Designing a minibinder against a Halolactibacillus DUF3006 protein

The target is a DUF3006 domain-containing protein from Halolactibacillus, or possibly one domain of it. The binding site spans a group of strands with their adjoining loops, plus a helical stretch near the C-terminus. Every structure and outcome here is a computed prediction that has not been verified by experiment.

Target sequence: MKTVAVIDRFSDQDTAVILVESVQKEFVVKQAELPQEAKPNDYLDVEIIGQTLRIIGINHEETSSRKTSIQDKMAKLRAKNSGVSRRRR

Starting binder, a 91-residue minibinder: MSEREWRRFRDRFRRAVERGEPISLEDIERVFGVSRREARLILEIFNFLLRRARRQGLEVSPSYMLRRAARFVRLFGPSEEAVEYFKLENQ

The two are predicted to dock like this:
């Protein structure tokens, strides 16, 4: 099964935690399995084979799209807390 | 925190959730390096996700839900308003 995942964090010197929303599971992979430029919060194309995760590569479009989505959600949250946008359509 | 320490916490946490035992805020603070306030908000989101999974009859990893909660608080900030926003978006 091919899907998109996110690098949550690097845990040990040689591992990384990967979160896969489509199956709502975490995976631990070796950092050597990641593209060299990969960093936390990058999105990856992955394949789930049984209980294992295969890293295909960085999904740059999803990484950029998710960064924008988070910024938009933060802006909505800030506007809601101010009370100005909360009272508008 | 080392991967070995995480695995011990993960296994203990899974068992506590399965048995309906209280979740230690101190453990959440230590595991994620967060304040008591942040840990309470993380736990609030976790309990929301757990209740949703149970209503839907889904088997969802407790450690995944906890990491998702911690990630949300890290990204959106530790406020009750952010938590309520999460709940509305994830009904």
């Amino acid at each position: 099964m091919k899907t998109v995942a996110v690098i949550d964090r690097f845990s040990d010197q040689d591992t990384a935690v990967i979160l896969v929303e489509s199956v709502q599971k975490e995976f631990v992979v070796k950092q050597a399995e990641l593209p060299q430029e990969a960093k936390p919060n990058d999105y990856l194309d992955v394949e789930i084979i049984g209980q294992t995760l295969r890293i295909i590569g960085i999904n740059h479009e999803e990484t950029s799209s998710r960064k924008t989505s988070i910024q938009d959600k933060m802006a909505k949250l800030r506007a809601k807390n101010s009370g100005v946008s909360r009272r508008r359509r | 925190m080392s991967e070995r320490e995480w695995r011990r916490f993960r296994d203990r946490f899974r068992r506590a959730v399965e048995r309906g035992e209280p979740i230690s805020l101190e453990d959440i603070e230590r595991v994620f390096g967060v304040s008591r306030r942040e840990a309470r908000l993380i736990l609030e989101i976790f309990n929301f996700l757990l209740r949703r999974a149970r209503r839907q009859g889904l088997e969802v990893s407790p450690s995944y839900m906890l990491r998702r909660a911690a990630r949300f608080v890290r990204l959106f900030g530790p406020s009750e308003e952010a938590v309520e926003y999460f709940k509305l978006e994830n009904q």

The binder meets this site mainly through its fourth and fifth helices. Each mutant is made from, and compared with, the parent sequence, meaning the best design so far.

Mutant 1. Y64L and R71H both alter the binder's helix 4. Tyr64 rests against target Leu19, Gln24 and Lys25, while Arg71 touches target Val6, forms a salt bridge with Asp8 and hydrogen-bonds to Asn41. With both mutations included, the binder is predicted to fall far short of the parent sequence. No reliable binding pose emerges. Both side chains are shorter and histidine is mostly uncharged, so either could be responsible.

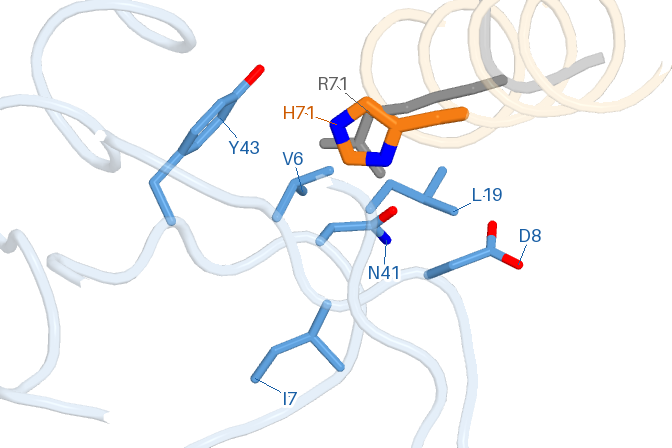
R71H near target Val6, Asp8 and Asn41, with the old side chain gray, the new one orange and target residues blue. Here and below, any dashes link polar atoms that lie close in one sampled model; the text counts only contacts that most of the models share.

Mutant 2. Y64W enlarges the ring beside target Leu19, Gln24 and Lys25, and V73I changes a helix 4 residue with no lasting target contact. This mutant's predicted binding roughly parallels that of the parent sequence, which is retained. Trp64 lies against target Glu21, Gln24, Lys25 and Glu26, Ile73 stays out of contact, and binder Arg68 pairs with target Glu21. The surface seems to accept a larger aromatic ring without rewarding it.

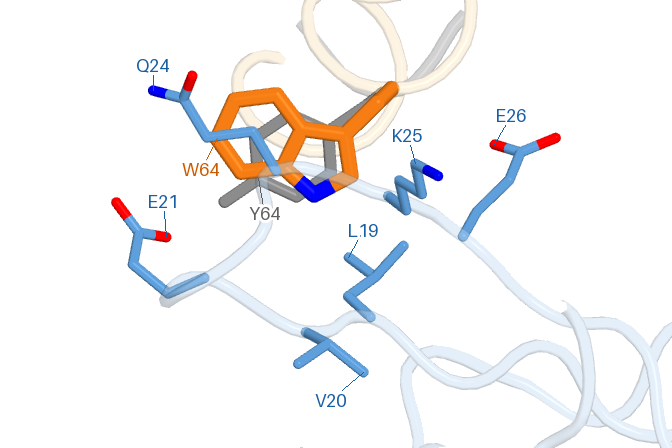
Y64W among target Leu19, Glu21, Gln24, Lys25 and Glu26.

Mutant 3. R71K replaces the partner of target Val6, Asp8 and Asn41, and F76L replaces a helix 4 ring nestled against Ile70, Lys73 and Met74 on the target's helix. Swapping in the pair is expected to leave a much weaker binder. Lys71 keeps Val6 and Asn41 but misses the Asp8 salt bridge, and Leu76 no longer touches Lys73. Preserving charge and hydrophobicity is apparently not enough, perhaps because reach and shape also matter.

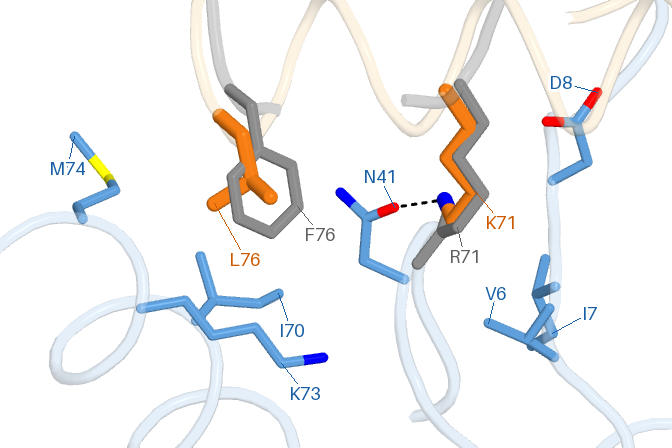
R71K and F76L with target Val6, Asp8, Asn41, Ile70, Lys73 and Met74.

Mutant 4. R71E alone reverses the charge of the residue that meets target Val6, Asp8 and Asn41. In the model, this renders the binder far less sticky toward the target, and no convincing pose is found. The likely reason is that a carboxylate repels Asp8 where arginine attracted it.

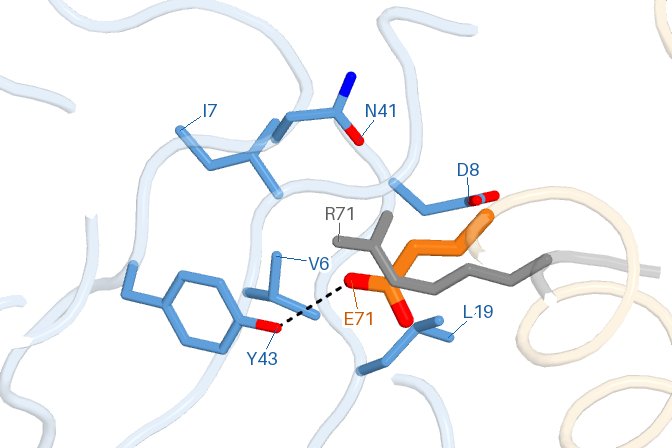
R71E beside target Val6, Asp8 and Asn41.

Mutant 5. Y64F removes the hydroxyl from the ring on target Leu19, Gln24 and Lys25, and R68H changes a helix 4 residue that only grazes target Glu21. Following these mutations, the complex is predicted to be much less stable. Phe64 keeps those neighbors and adds Glu21, which His68 still only grazes, but binder Arg71 loses its salt bridge to target Asp8. That loss may explain the drop, though it cannot be assigned to either mutation.

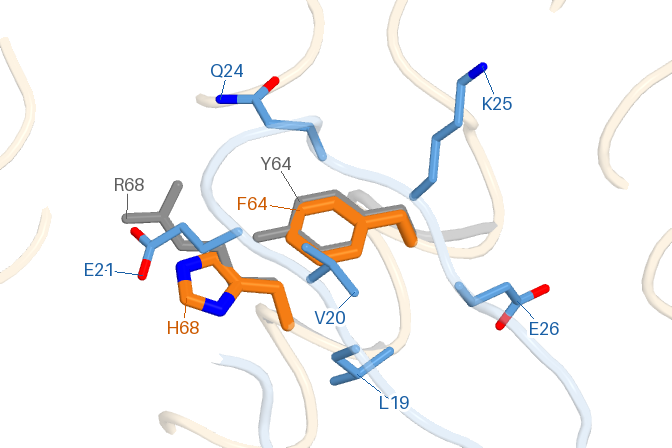
Y64F and R68H near target Leu19, Glu21, Gln24 and Lys25.

Mutant 6. F76G deletes the side chain lying against target Ile70, Lys73 and Met74. For this binder, the computed association is disfavored relative to the parent sequence. Gly76 makes no lasting contact, and a new salt bridge from binder Arg68 to target Glu21 does not make up for it. The ring probably contributes by burying nonpolar surface on the target's helix.

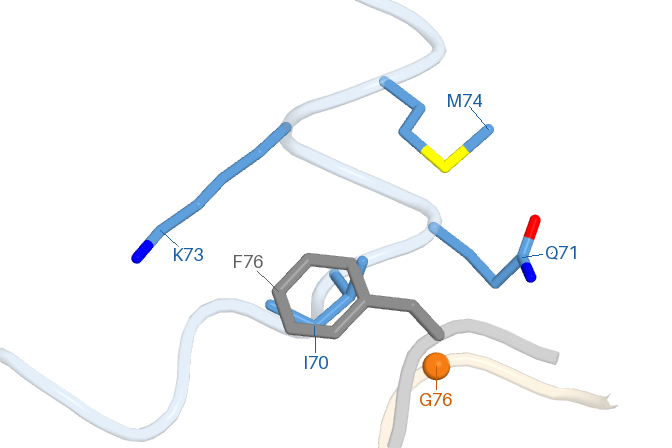
F76G facing target Ile70, Lys73 and Met74.

Mutant 7. Y64K replaces the ring on target Leu19, Gln24 and Lys25, while R68K shortens the residue brushing target Glu21. As long as both are present, the binder is expected to underperform the parent sequence badly. The model finds no dependable pose. A flexible, charged lysine is plausibly a poor substitute for a flat ring, especially near target Lys25, although R68K may contribute.

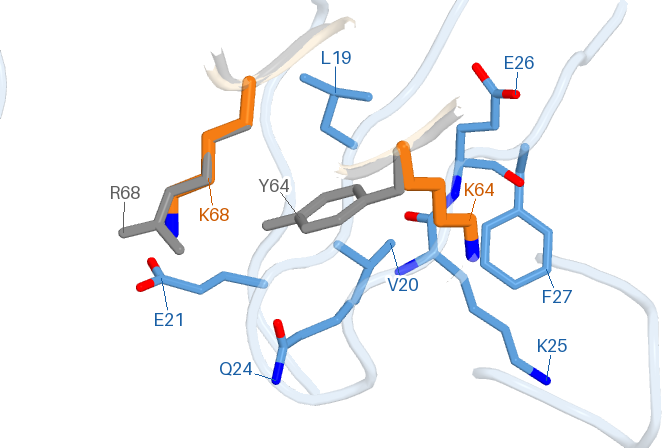
Y64K and R68K, laid onto the parent sequence's pose, near target Leu19, Glu21, Gln24 and Lys25.

Mutant 8. Y64L now appears alone, again replacing the tyrosine on target Leu19, Gln24 and Lys25. Its predicted binding falls far below that of the parent sequence. Leu64 keeps Gln24 and Lys25 but loses Leu19, and the pose shifts. Despite new polar contacts elsewhere, binder Ser63, Arg67 and Arg71 let go of target Glu26, Val17 and Asn41, respectively. A broad ring here seems to help seat helix 4.

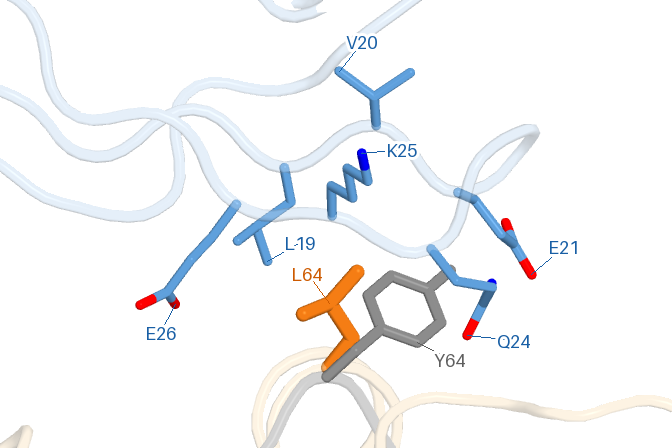
Y64L with target Leu19, Gln24 and Lys25.

Mutant 9. R68K alters the residue grazing target Glu21, and A82D puts an acid in helix 5 where alanine just reaches target Leu77. Swapping in both leaves a much weaker binder in the prediction. Yet Lys68 pairs with target Glu21, and Asp82 touches target Met74 and pairs with Arg78. Binder Tyr85 moves from target Lys73 to Leu77 and Asn81. These contacts do not readily explain the loss, though placing a charge beside nonpolar residues may be costly.

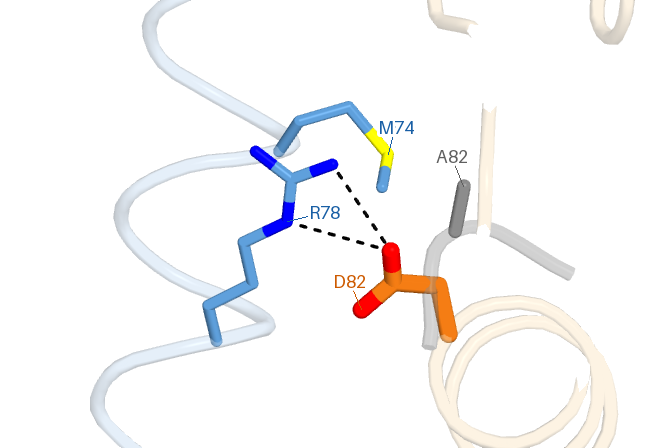
A82D near target Met74 and Arg78, with the old binder laid onto the new pose.

Mutant 10. R71D replaces the partner of target Val6, Asp8 and Asn41, and F76M replaces the ring on target Ile70, Lys73 and Met74. Together they are predicted to make the binder far less sticky, and no trustworthy pose results. Repulsion from Asp8 is a likely cause, as in mutant 4, but methionine's share is unknown.

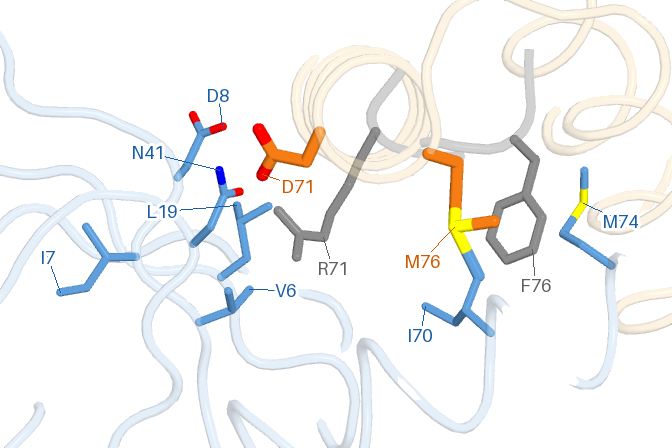
R71D and F76M with target Val6, Asp8, Asn41, Ile70 and Met74.

Mutant 11. L88E changes a helix 5 leucine that makes only glancing contact with target Lys80. Following this mutation, the modelled complex is more stable, and the mutant becomes the parent sequence. Glu88 forms a salt bridge with Lys80, and binder Tyr85 gains contact with target Leu77. An acid probably suits this spot because it gives the lysine a complementary charge.

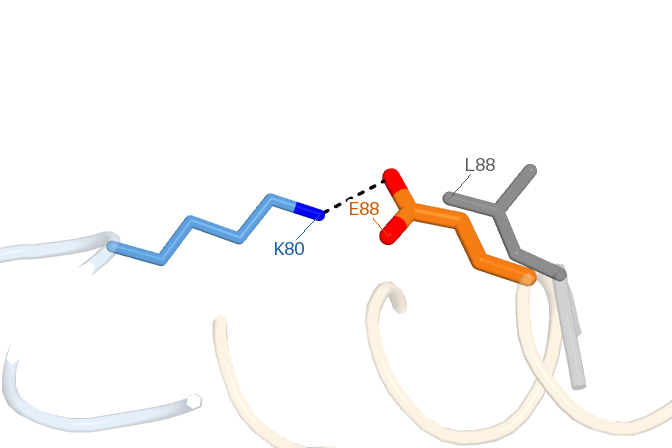
L88E beside target Lys80.

Mutant 12. R74E reverses a helix 4 arginine that binds both the side chain and backbone of target Asp8, while lying near the like-charged target Arg9. For this binder, association is predicted to be strongly disfavored relative to the parent sequence. Glu74 merely brushes Arg9. Binder Arg67 picks up Asp8, but it and Tyr64 each lose a contact with target Glu26. Holding Asp8 appears to matter more than relieving repulsion from Arg9.

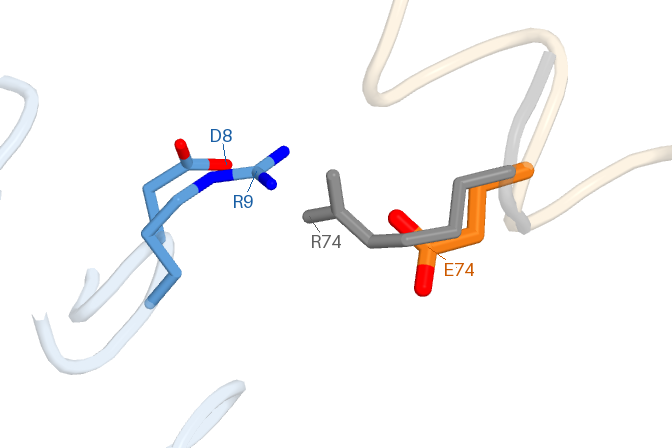
R74E next to target Asp8 and Arg9.

Mutant 13. R10G removes a helix 1 side chain that grazes target Glu26. Y64W replaces the tyrosine on target Leu19, Gln24 and Lys25, which in this parent also makes a backbone hydrogen bond with Glu26. With both included, the binder is expected to underperform the parent sequence. Gly10 makes no lasting contact. Trp64 adds packing on Glu21 and Glu26 but lacks the hydrogen bond, and binder Glu88 loses target Lys80. Since tryptophan was tolerated in mutant 2, glycine may be loosening helix 1, but this is not tested alone.

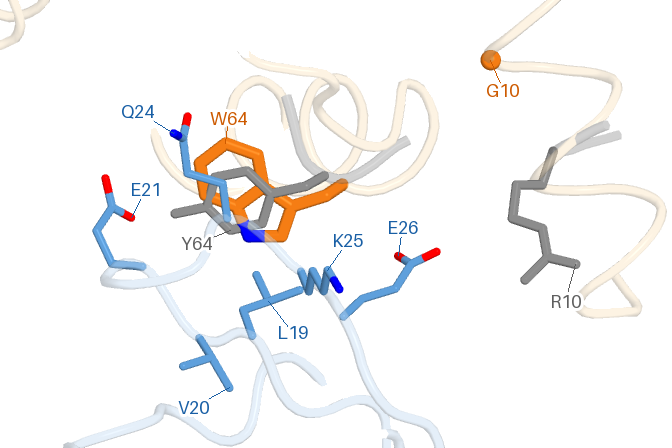
Y64W and R10G, with target Leu19, Glu21, Gln24, Lys25 and Glu26.

Mutant 14. R74K replaces the arginine gripping target Asp8, and A82Y adds bulk where alanine just reaches target Leu77. This mutant's computed binding is far poorer than that of the parent sequence, with no credible pose. Lysine may fail to reproduce arginine's hydrogen bonds, tyrosine may crowd the target's helix, or both.

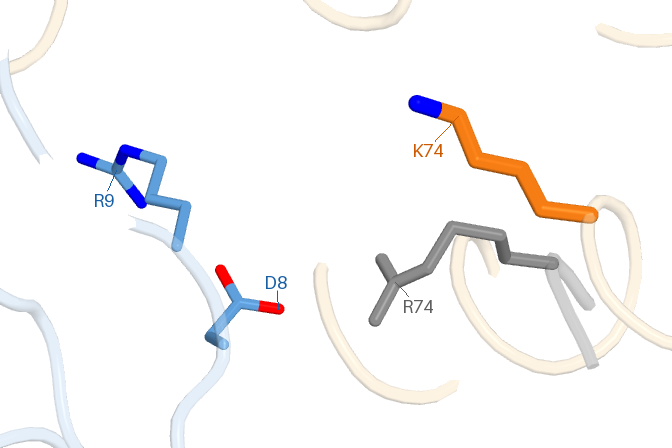
R74K near target Asp8 and Arg9.

Mutant 15. R12E changes a helix 1 residue with no lasting target contact. R67Y replaces a helix 4 arginine that lies on target Val17 and Leu19 and pairs with Glu26, but sits near target Arg9. Swapping in both is predicted to give a stronger binder, which becomes the parent sequence. Glu12 stays out of contact, Tyr67 rests on Val17 and Glu26, and binder Trp6 gains target Val28. A neutral ring may preserve packing while removing repulsion from Arg9, though neither mutation can be credited alone.

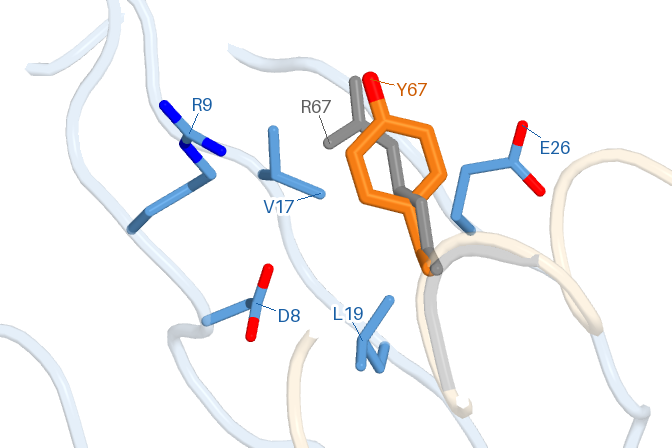
R67Y among target Arg9, Val17, Leu19 and Glu26.

Mutant 16. R10L and R68K change arginines that lightly touch target Glu26 and Gln24, respectively. The pair renders the binder less sticky in the model, so the parent sequence stands. Leu10 grazes Glu26 and Lys68 grazes target Glu21. Binder Ser63 still touches Glu26 but loses its hydrogen bond, which may account for some of the decline.

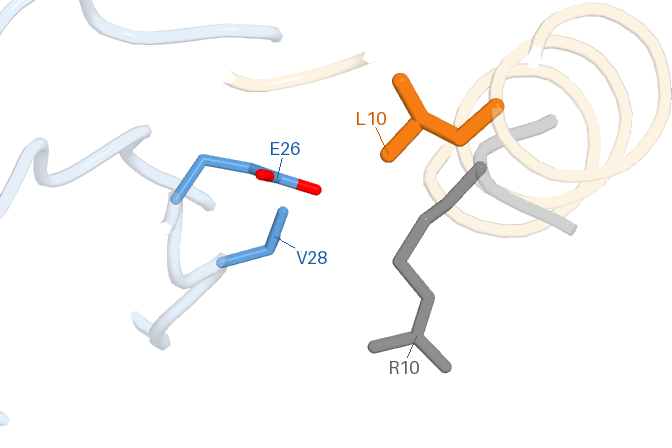
R10L near target Glu26 and Val28.

The best design overall is mutant 15, carrying R12E, R67Y and L88E. It is predicted to bind far better than the starting binder, with a confidently modelled interface.

Final sequence: MSEREWRRFRDEFRRAVERGEPISLEDIERVFGVSRREARLILEIFNFLLRRARRQGLEVSPSYMLYRAARFVRLFGPSEEAVEYFKEENQ

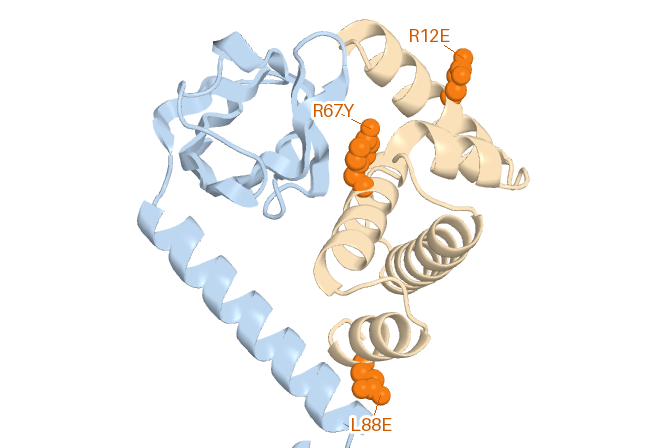
The final complex, with the target pale blue, the binder pale orange and side chains that differ from the start as orange spheres.

On the target's strands, the predictions favor arginines at binder positions 71 and 74, both holding target Asp8. They favor a broad aromatic residue at binder position 64, preferably the original tyrosine, over target Leu19, Gln24 and Lys25. Binder Tyr67, introduced alongside Glu12, suits target Val17 and Glu26, and binder Trp6 and Ser63 also hydrogen-bond to Glu26. On the target's helix, they favor binder Phe76 against Ile70, Lys73 and Met74, binder Tyr85 against Lys73 and Leu77, and a glutamate at binder position 88 opposite Lys80.

The predictions argue against acids facing target Asp8, leucine at binder position 64 and glycine at 76. Lysine at binder positions 64, 68, 71 or 74 and larger residues at 82 also fare poorly, although each is seen only alongside another mutation. An extra salt bridge is no guarantee of better predicted binding, particularly when established contacts are lost.